The target was triosephosphate isomerase from Commensalibacter, the glycolytic enzyme that interconverts dihydroxyacetone phosphate and glyceraldehyde 3-phosphate. Its sequence, which may cover a single domain, was: MVKPIIIGNWKMNGLTQEADHIVSSLLAYAEKNKDLAPTVICPPFTQLYHIGKHLKNTPFELGAQDCHVAEKGAYTGNISAAMLNDIGVKYVILGHSERRSEYKESNALINQKATAAQNANILPVVCIGETKEERESGQYKEVLAEQLKGSLPEHFVGLVAYEPIWAIGTGVTATNEEIAEVILFIREKLVAQYGENGKKTLILYGGSVKPNNVKDIFATSELGGVLVGGVSLIPEDFLQLLTIAQDFT

The site spanned helices, strands and loops, and mixed hydrophobic side chains with polar and charged ones. The binder was a 122-residue nanobody that started as: EVQLLESGGGEVQPGGSLRLSCAASGFTSSDIEESWYRQAPGKQREWVSVIDDDGSTKYAESVKGRFTISRDNAKNTLYLQMSSLRAEDTAVYYCTSFTIGNRGYRIQNLYWGQGTLVTVKP

Backbone model:
């Protein structure tokens, strides 16, 4: 039985002392637990190099929270996928709802970022999700299909994360039935678009994930893992997620 | 460890043909997808073609009908037969492989070769 992947998105958090504390907790956990589920942490750019050095020769992988479409050049303030690969980054979160809403990132832009990531030997974690209004109006499947078609490159080797925007940070939790329905829909669309590769693509749930609900989430048919926000910053809670994933069969 | 080595590039006249090869070694997984990408001067790398572990193939629209991907499992070699070549096909061509590790957990690995140059003269 395949263990679920856990991707911890720190978002805009992780000053050095906090980052060191979280990483120390992860390293201590890995010394006690040799059969870890696949685990990725995604700190902000300022911590990637430092944390990457601590994770070297450990089972933990490093992820970034964004990248630029260009490989290099006159793009002051941006970080390319090539720069991320240079410091050991293996994953990059793209099209997160916070970027789609606050920076108006289009599906086409996210597609270009995913292409750039794959070209730099980095696996894109492409986020999709419907708003509350889209869910309530019954349009969510059309919205998700459009995001999948537009955001994913013609040849895609990354992961897809489903984050219902209405369930992120709101206290409203998607039911297991709602999650299962959408994950199956995403699988169907990936298979239609990519054939056999669409069957292999890992699909993640990125809504409200906590120790008390994650076992049921892991049990969702066709789900490959979770994208975790705030809980990833709380060592006690995050390690509980890792333990549940490790023991999941 | 995975190694990919491209060969077969060169100069060709418009309308001509070339066959690219990619020697592969070091895989430990049976779930291997193999692909060709290319990068023209000043442009981003673009996908060209893919062959899946079951032999299924797919092509970018720009090369459909002109390029054929194939694999010789006995030689662990991936091929790209290119015909009806045009000036816009001038690029460095890379072979890649994508593996899902043992039973699909933890390993989504993308490997790249060093590239082989194809030049279609004007």
């Amino acid at each position: 039985m395949v263990k679920p992947i856990i991707i911890g998105n720190w978002k805009m958090n992780g000053l050095t002392q906090e980052a060191d504390h979280i990483v120390s907790s992860l390293l201590a956990y890995a010394e006690k637990n040799k059969d870890l589920a696949p685990t990725v942490i995604c700190p902000p750019f300022t911590q990637l190099y430092h944390i990457g050095k601590h994770l070297k020769n450990t089972p933990f992988e490093l992820g970034a929270q964004d990248c630029h479409v260009a490989e290099k050049g006159a793009y002051t303030g941006n970080i390319s996928a090539a720069m991320l690969n240079d410091i050991g980054v293996k994953y990059v979160i793209l099209g997160h709802s916070e970027r789609r809403s606050e920076y108006k990132e289009s599906n086409a832009l996210i597609n270009q970022k995913a292409t750039a990531a794959q070209n730099a030997n980095i696996l894109p974690v492409v986020c999709i999700g419907e708003t509350k209004e889209e869910r309530e109006s019954g349009q969510y499947k059309e919205v998700l299909a459009e995001q999948l078609k537009g955001s994913l490159p013609e040849h895609f080797v990354g992961l897809v994360a489903y984050e219902p925007i209405w369930a992120i940070g709101t206290g409203v939790t998607a039911t297991n039935e709602e999650i299962a329905e959408v994950i199956l829909f995403i699988r169907e669309k990936l298979v239609a678009q990519y054939g056999e590769n669409g069957k292999k693509t890992l699909i993640l749930y990125g809504g409200s994930v906590k120790p008390n609900n994650v076992k049921d989430i892991f049990a969702t048919s066709e789900l490959g893992g979770v994208l975790v926000g705030g809980v990833s910053l709380i060592p006690e809670d995050f390690l509980q997620l890792l333990t549940i994933a490790q023991d999941f069969t | 460890e995975v190694q990919l080595l491209e060969s077969g590039g060169g100069e060709v006249q418009p309308g001509g043909s070339l066959r690219l090869s990619c020697a592969a070694s070091g895989f430990t997984s049976s779930d291997i997808e193999e692909s060709w990408y290319r990068q023209a001067p000043g442009k981003q790398r673009e996908w060209v073609s893919v062959i899946d572990d079951d032999g299924s193939t797919k092509y970018a629209e720009s090369v459909k009908g002109r390029f054929t991907i194939s694999r010789d499992n006995a030689k662990n070699t991936l091929y790209l037969q290119m015909s009806s070549l045009r000036a816009e096909d001038t690029a460095v061509y890379y072979c890649t492989s994508f593996t899902i590790g043992n039973r699909g957990y933890r390993i989504q690995n993308l490997y790249w070769g060093q590239g082989t140059l194809v030049t279609v003269k004007p």

All structures and outcomes here were computational predictions, and none was checked by experiment. Residues are numbered sequentially along each chain, without an antibody numbering scheme.

In the starting design, binder Glu33 in CDR1 hydrogen-bonded to target His155 and Asn197, while Asp52 and Asp53 in CDR2 formed salt bridges with target Lys200. CDR3 lay across target Val2, Pro38, Leu123 and Val157, and the framework reached target Asn119, Asn121, Glu154 and His155. Each mutant was built from and compared with the template, the best design up to that point.

The Asp52→His, Gln108→Val mutant was compared with the starting template, and its predicted binding was judged worse. Binder Asp52 had paired with target Lys200, and binder Gln108 had rested against target Leu123. The mutant could not be placed reliably, so its contacts were unknown. A histidine ring may have fitted poorly at position 52, but neither mutation was tested alone.

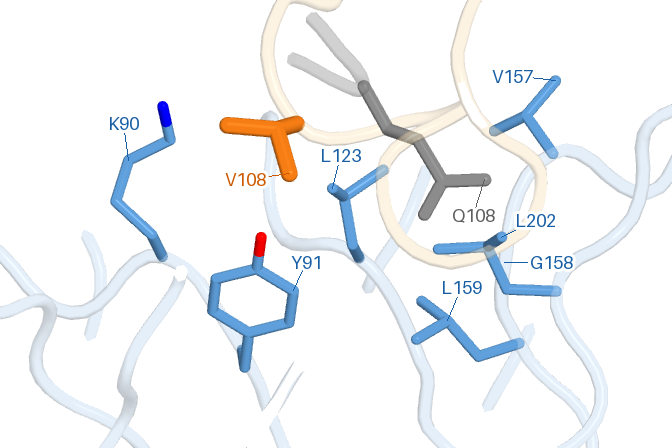
Gln108→Val is laid onto the template's pose near target Tyr91, Leu123 and Leu202, with the old side chain gray, the new one orange and target residues blue. Each close-up shows one of several predicted models, with close polar atoms joined by dashes; the description keeps to bonds found in a majority of the models.

Against the target, the Glu33→His, Gly104→Trp mutant was predicted to perform far worse than the template. Binder Glu33 had bonded to target His155 and Asn197, while binder Gly104 only grazed target Val2. No dependable structure emerged. Losing the acid, or putting a large ring where glycine had left CDR3 flexible, could each have contributed.

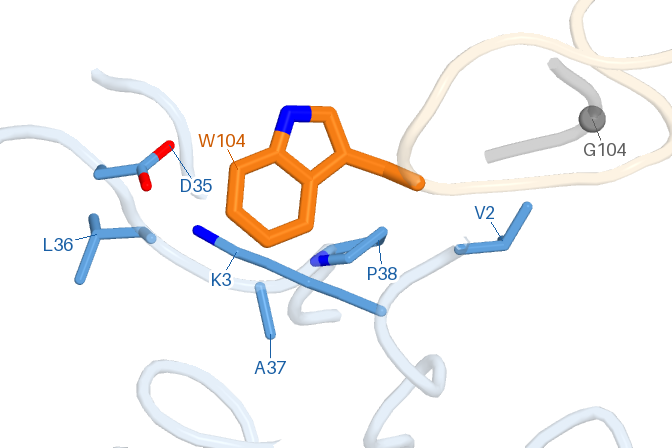
Gly104→Trp is laid onto the template's pose near target Val2, Lys3 and Pro38.

The Asp53→Glu, Tyr111→Phe mutant was expected to bind less tightly than the template. Binder Asp53 had formed a salt bridge with target Lys200, and binder Tyr111 had brushed target Asn121. Both mutations were conservative, lengthening an acid and removing a hydroxyl, yet the binder's placement became uncertain. The old contacts did not explain the loss.

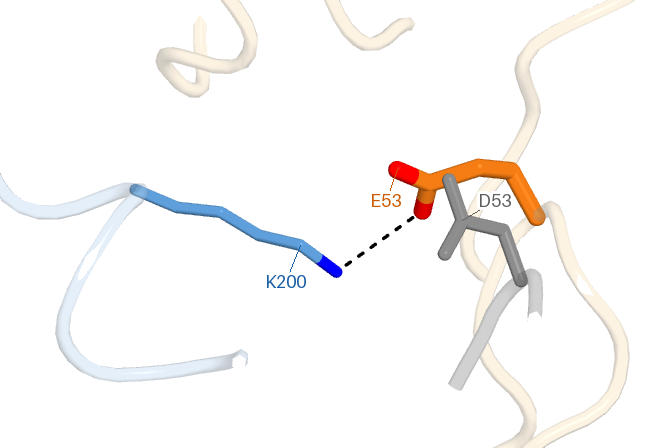
Asp53→Glu is shown with target Lys200.

Set beside the template, the Ile100→Leu, Gln108→Pro mutant was judged better in predicted binding. Binder Leu100 lay against target Lys200, as isoleucine had. Binder Pro108 kept the contact with target Leu123 and extended it to Tyr91 and Leu202. Nearby, binder Gly104 gained a backbone-to-backbone hydrogen bond with target Lys3, and binder Arg106 met target Val2 and bonded to the backbone of target Lys200. Proline's rigid, nonpolar ring plausibly suited this hydrophobic patch and steadied the loop, although its effect was not isolated. Both mutations entered the template.

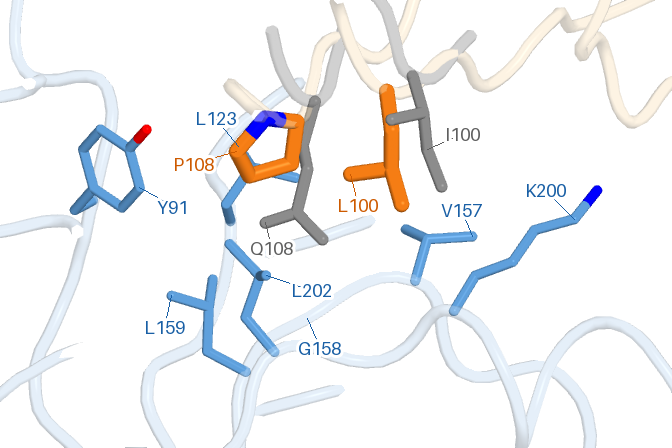
Gln108→Pro and Ile100→Leu are shown with target Tyr91, Leu123, Lys200 and Leu202.

The Lys58→Thr, Gly104→Leu mutant performed worse than this template in the predictions. Binder Lys58 had hydrogen-bonded to the backbone of target Gln193, and binder Gly104 to that of target Lys3. The new complex was too uncertain to read. Threonine may have lacked the reach of lysine, or leucine may have strained the loop.

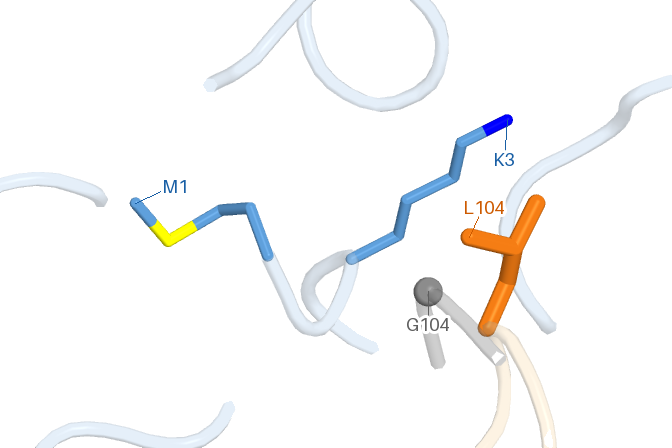
Gly104→Leu is shown with target Met1 and Lys3.

The Asp52→Lys, Asp54→His mutant was computed to bind far less tightly than the template. Both binder aspartates had lain against target Glu196, with Asp52 also touching target Asn197. Removing acids beside an acid looked favorable on charge alone, but no trustworthy arrangement resulted. The larger side chains may have been hard to accommodate.

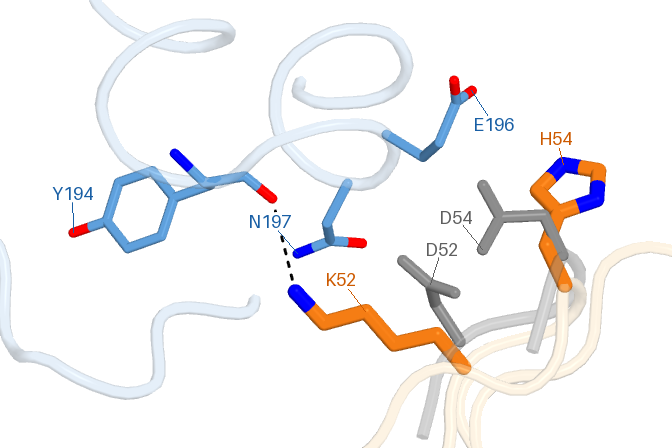
Asp52→Lys and Asp54→His are shown with target Tyr194, Glu196 and Asn197.

The Asp31→Tyr, Ser35→Asp mutant was weighed against the template, and its predicted binding came out far worse. Binder Asp31 had made no lasting contact, whereas binder Ser35 had hydrogen-bonded to target His155. With no reliable model of the mutant, the cause stayed open. One possibility was the cost of burying a charge where a small hydroxyl had sat.

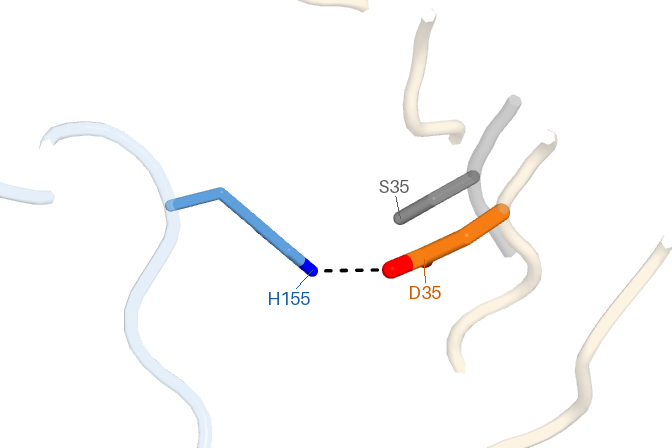
Ser35→Asp is shown with target His155.

Against the target, the Asp31→Gly, Tyr105→Phe mutant was modelled as performing worse than the template. Binder position 31 still made no steady contact. Binder Phe105 kept the ring's contacts with target Lys3 and Pro38 and added Asp35 and Leu36. However, binder Gly104 lost its backbone bond to target Lys3, and binder Leu110 left target Val157. Losses elsewhere in CDR3 may have outweighed the ring's wider packing.

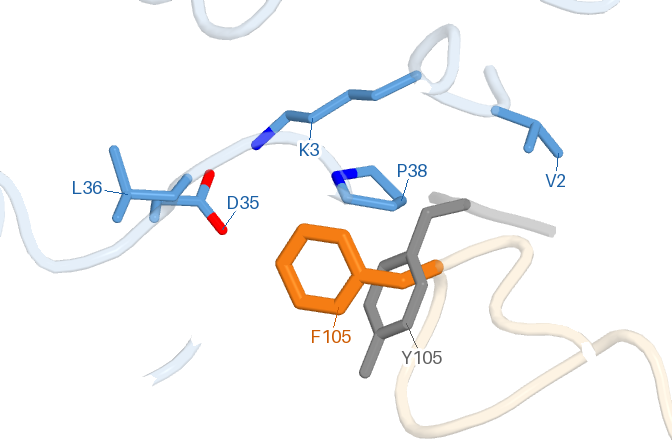
Tyr105→Phe is shown with target Lys3, Asp35, Leu36 and Pro38.

The Asp52→Asn, Lys58→Arg mutant was predicted to bind far more tightly than the template. Binder Asn52 hydrogen-bonded to target Asn197, which the aspartate had only leaned on. Where lysine had reached the backbone of target Gln193, binder Arg58 bonded to target His155, Asn197 and the backbone of Glu154, and lay against target Tyr194. Binder Tyr37 gave up its hold on target His155. Arginine's broad guanidinium group can donate hydrogen bonds in several directions, and the neutral amide probably eased repulsion from target Glu196 without adding bulk. The credit could not be divided, and both mutations were carried forward.

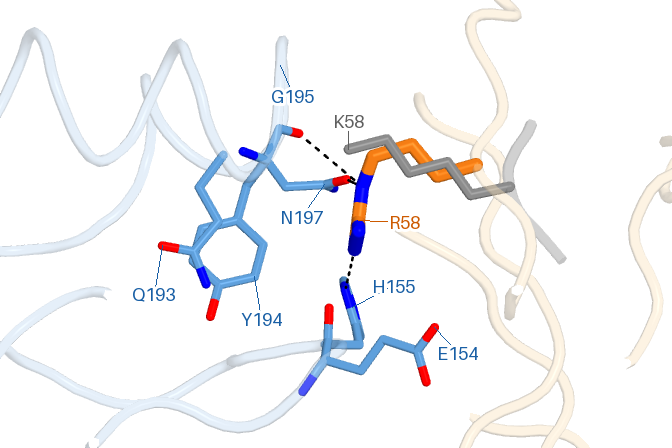
Lys58→Arg is shown with target Glu154, His155, Gln193, Tyr194 and Asn197.

Compared with the updated template, the Asn52→Tyr, Asn109→Gln mutant had far worse predicted binding. Binder Tyr52 touched target Asn197 without bonding to it, and binder Gln109 lost the bond to target Lys90, merely skimming target Leu123. Binder Tyr37 returned to target His155, but binder Arg58 lost its bonds to target His155 and Asn197, and binder Glu33 its bond to the latter. The bulky ring may have disrupted this polar network.

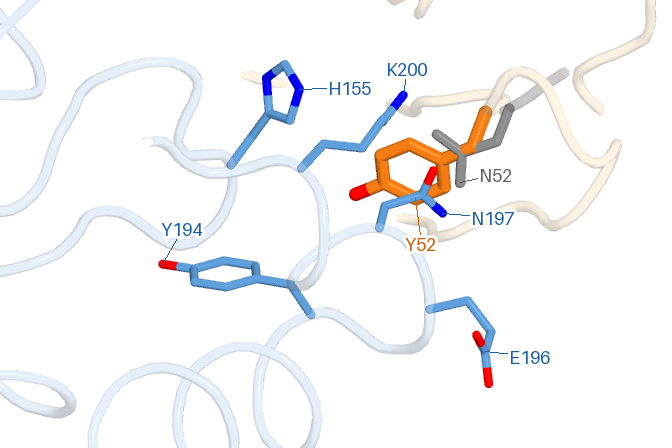
Asn52→Tyr is shown with target His155, Glu196 and Asn197.

The Glu33→Arg, Tyr105→His mutant was predicted to fare far worse against the target than the template. Binder Arg33 still bonded to target Asn197 but no longer to His155. Binder Tyr105 had covered target Lys3 and Asp35 through Pro38, whereas histidine scarcely reached target Lys34. Binder Ser35 and Tyr37 picked up target His155, but binder Arg58 lost its bonds to target His155 and Asn197, and binder Gly104 its bond to target Lys3. A positive charge at position 33 may have unsettled the neighboring arginine.

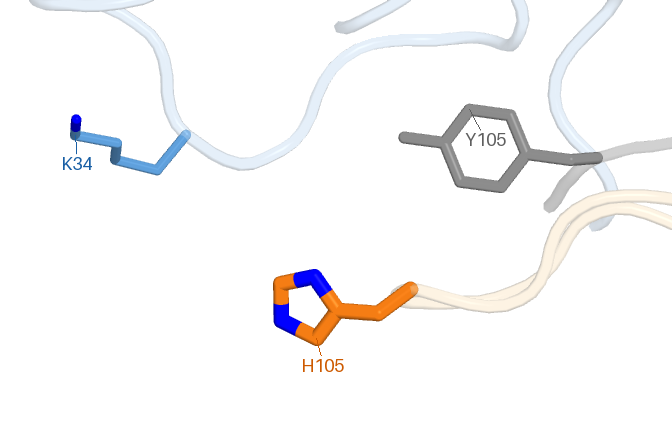
Tyr105→His is shown near target Lys34, with the template laid onto the mutant's pose.

The Asp54→Met, Ser56→Arg mutant was expected to bind far less tightly than the template. Binder Asp54 had sat against the like-charged target Glu196, which binder Ser56 touched only lightly. The mutations offered a better charge match on paper, but the binder found no well-defined position, and the old contacts left the result unexplained.

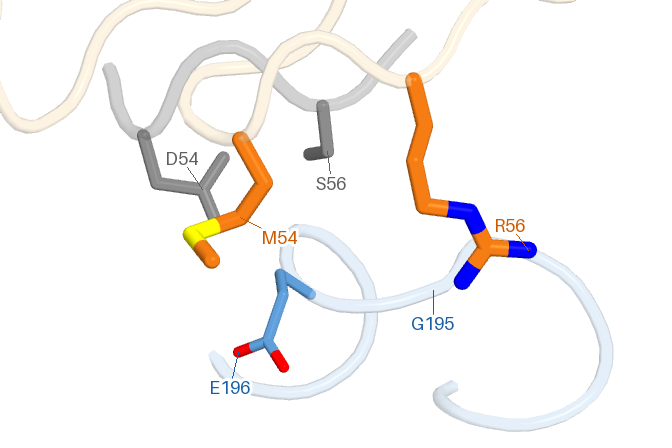
Asp54→Met and Ser56→Arg are shown with target Gly195 and Glu196.

The Glu33→Ser, Asn109→Tyr mutant was assessed against the template, and its computed binding was judged worse. Binder Ser33 kept the bond to target Asn197 but not to His155, and binder Tyr109 bonded to target Glu61 in place of Lys90. Binder Ile32 and Ser35 gained contacts with target Lys200 and His155, respectively. These gains were perhaps outweighed as binder Arg58 lost its bonds to target His155 and Asn197 and binder Asp53 approached the like-charged target Glu196.

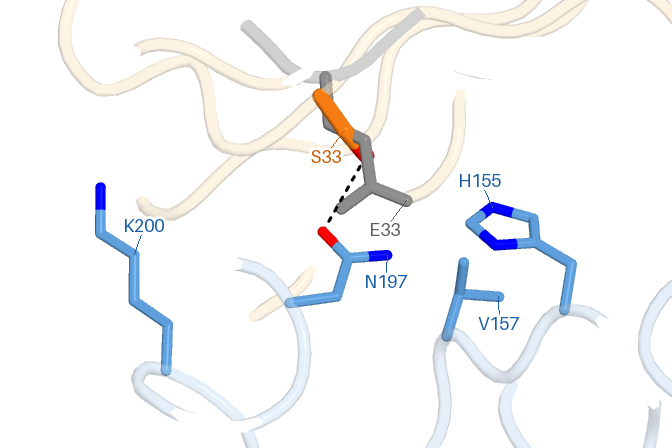
Glu33→Ser is shown with target His155, Asn197 and Lys200.

Against the target, the Asn52→Tyr, Gly104→Leu mutant performed far worse than the template in the modelling. Binder Leu104 preserved the backbone bond to target Lys3. Binder Tyr52 traded the bond to target Asn197 for one to the backbone of target Tyr194. As in the earlier Tyr52 mutant, binder Glu33 and Arg58 stopped bonding to target Asn197, and binder Tyr37 replaced Arg58 at target His155. The repetition pointed toward tyrosine as the disruptor, without proving it.

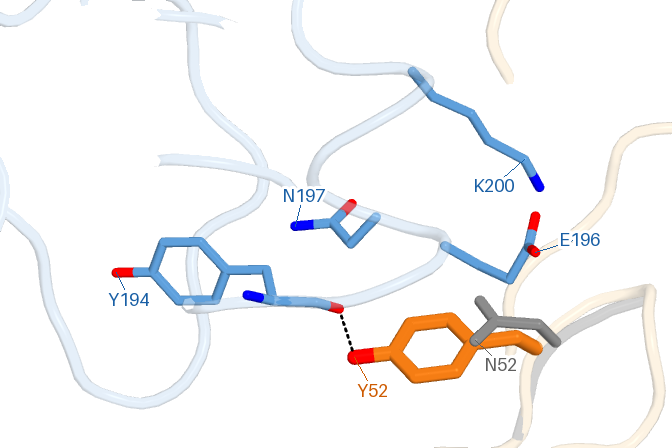
Asn52→Tyr is shown with target Tyr194, Glu196 and Asn197.

The Val50→Ile, Ser56→Asp mutant was computed to bind far less tightly than the template. Binder Ile50 rested on target His155 as valine had, while binder Asp56 pressed a negative charge against target Glu196. Binder Glu33 gained a salt bridge with target Lys200, but binder Arg58 and Gly104 lost their respective bonds to target His155 and Lys3. Charge repulsion and crowding by isoleucine were both plausible causes.

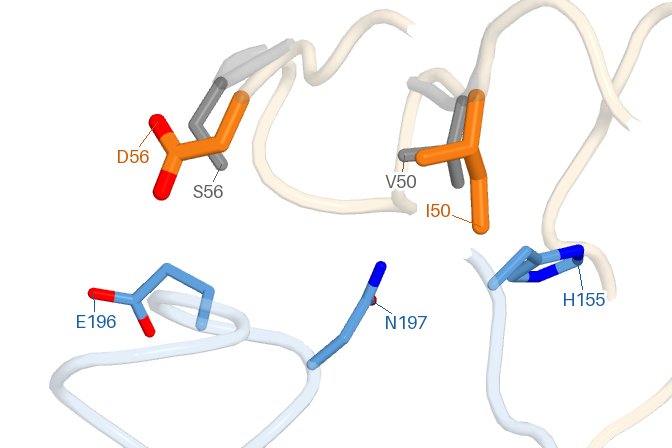
Val50→Ile and Ser56→Asp are shown with target His155, Glu196 and Asn197.

The Tyr105→Arg, Leu110→Arg mutant was compared with the template, and its predicted binding was judged about equivalent. Binder Arg105 left the patch around target Pro38 to form a salt bridge with target Glu61, touch Pro59 and bond to the backbone of Thr58. Binder position 110 exchanged packing against target Val157 for a backbone hydrogen bond to target Asn121. Elsewhere, binder Arg106 gained a bond to target Tyr91, while binder Arg58 lost its bond to target Asn197. Gains and losses appeared to cancel, and the template stayed unchanged.

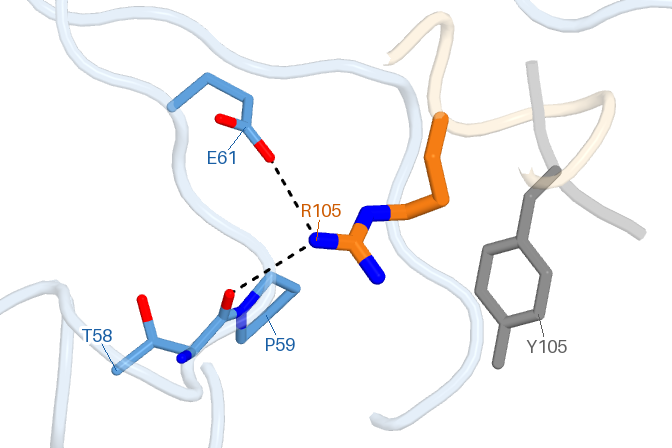
Tyr105→Arg is shown near target Thr58, Pro59 and Glu61, with the template laid onto the mutant's pose.

Against the target, the Glu33→Asp, Ile107→Arg mutant was predicted to perform better than the template. The shorter acid at binder position 33 gave up bonds to target His155 and Asn197 for a salt bridge with target Lys200. Binder position 107 moved from target Pro38 to a salt bridge with target Glu61, albeit near the positive target Lys90. The new charge pairs may have outweighed that repulsion, along with the lost contacts of binder Tyr105 with target Asp35 and binder Arg106 with target Leu202. Both mutations were kept.

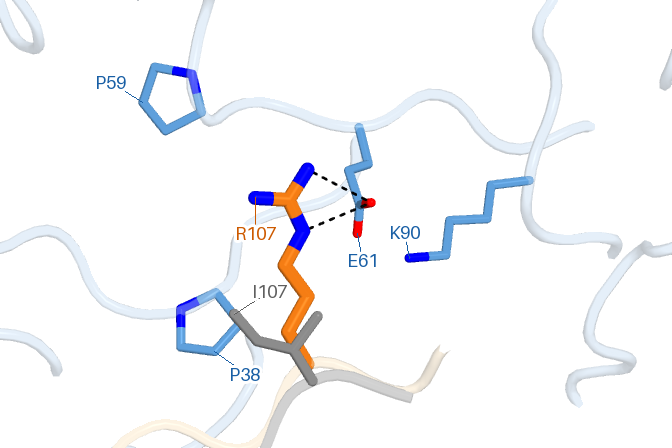
Ile107→Arg is shown with target Pro38, Pro59, Glu61 and Lys90.

That mutant was the best design overall, with far better predicted binding than the start and a confidently modelled interface. It carried Glu33→Asp, Asp52→Asn, Lys58→Arg, Ile100→Leu, Ile107→Arg and Gln108→Pro, giving the sequence: EVQLLESGGGEVQPGGSLRLSCAASGFTSSDIDESWYRQAPGKQREWVSVINDDGSTRYAESVKGRFTISRDNAKNTLYLQMSSLRAEDTAVYYCTSFTLGNRGYRRPNLYWGQGTLVTVKP

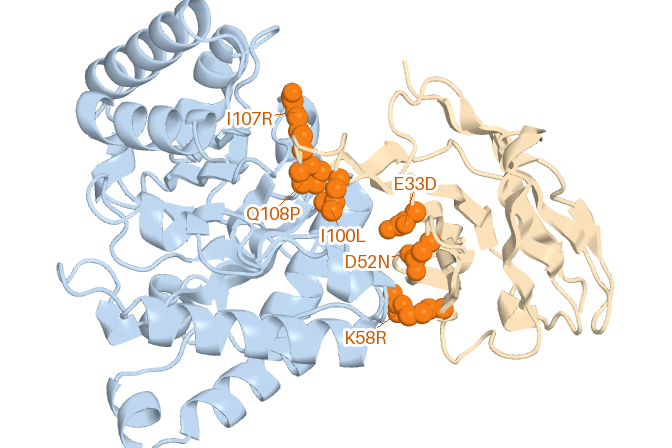
The final complex shows the target in pale blue and the binder in pale orange, with side chains that differ from the start as orange spheres.

The predictions favored a binder that combined a polar network with a hydrophobic CDR3 contact, although paired mutations made each positional preference an inference. Around target Glu154, His155 and Asn197, they favored arginine at binder position 58 and a small neutral amide at 52, supported by binder Trp47 and Val50. Over target Tyr91, Leu123, Val157 and Leu202, they favored proline at binder position 108, with nonpolar side chains at 98 and 100. A short acid at binder position 33 suited target Lys200, and arginine at 107 suited target Glu61. Binder Asn109 held target Lys90, while framework Arg45 and Trp112 covered target Asn119 and Asn121.

Within the binder, the predictions disfavored mutants with bulk at 52, no acid at 33, a new acid at 35 or 56, or a replacement for Gly104 or Asn109. Adding positive charge opposite target Glu196 did not help in the pairs tried. Once Arg58 was present, every mutant seen to lose its hydrogen bond to target His155 was predicted to bind less well.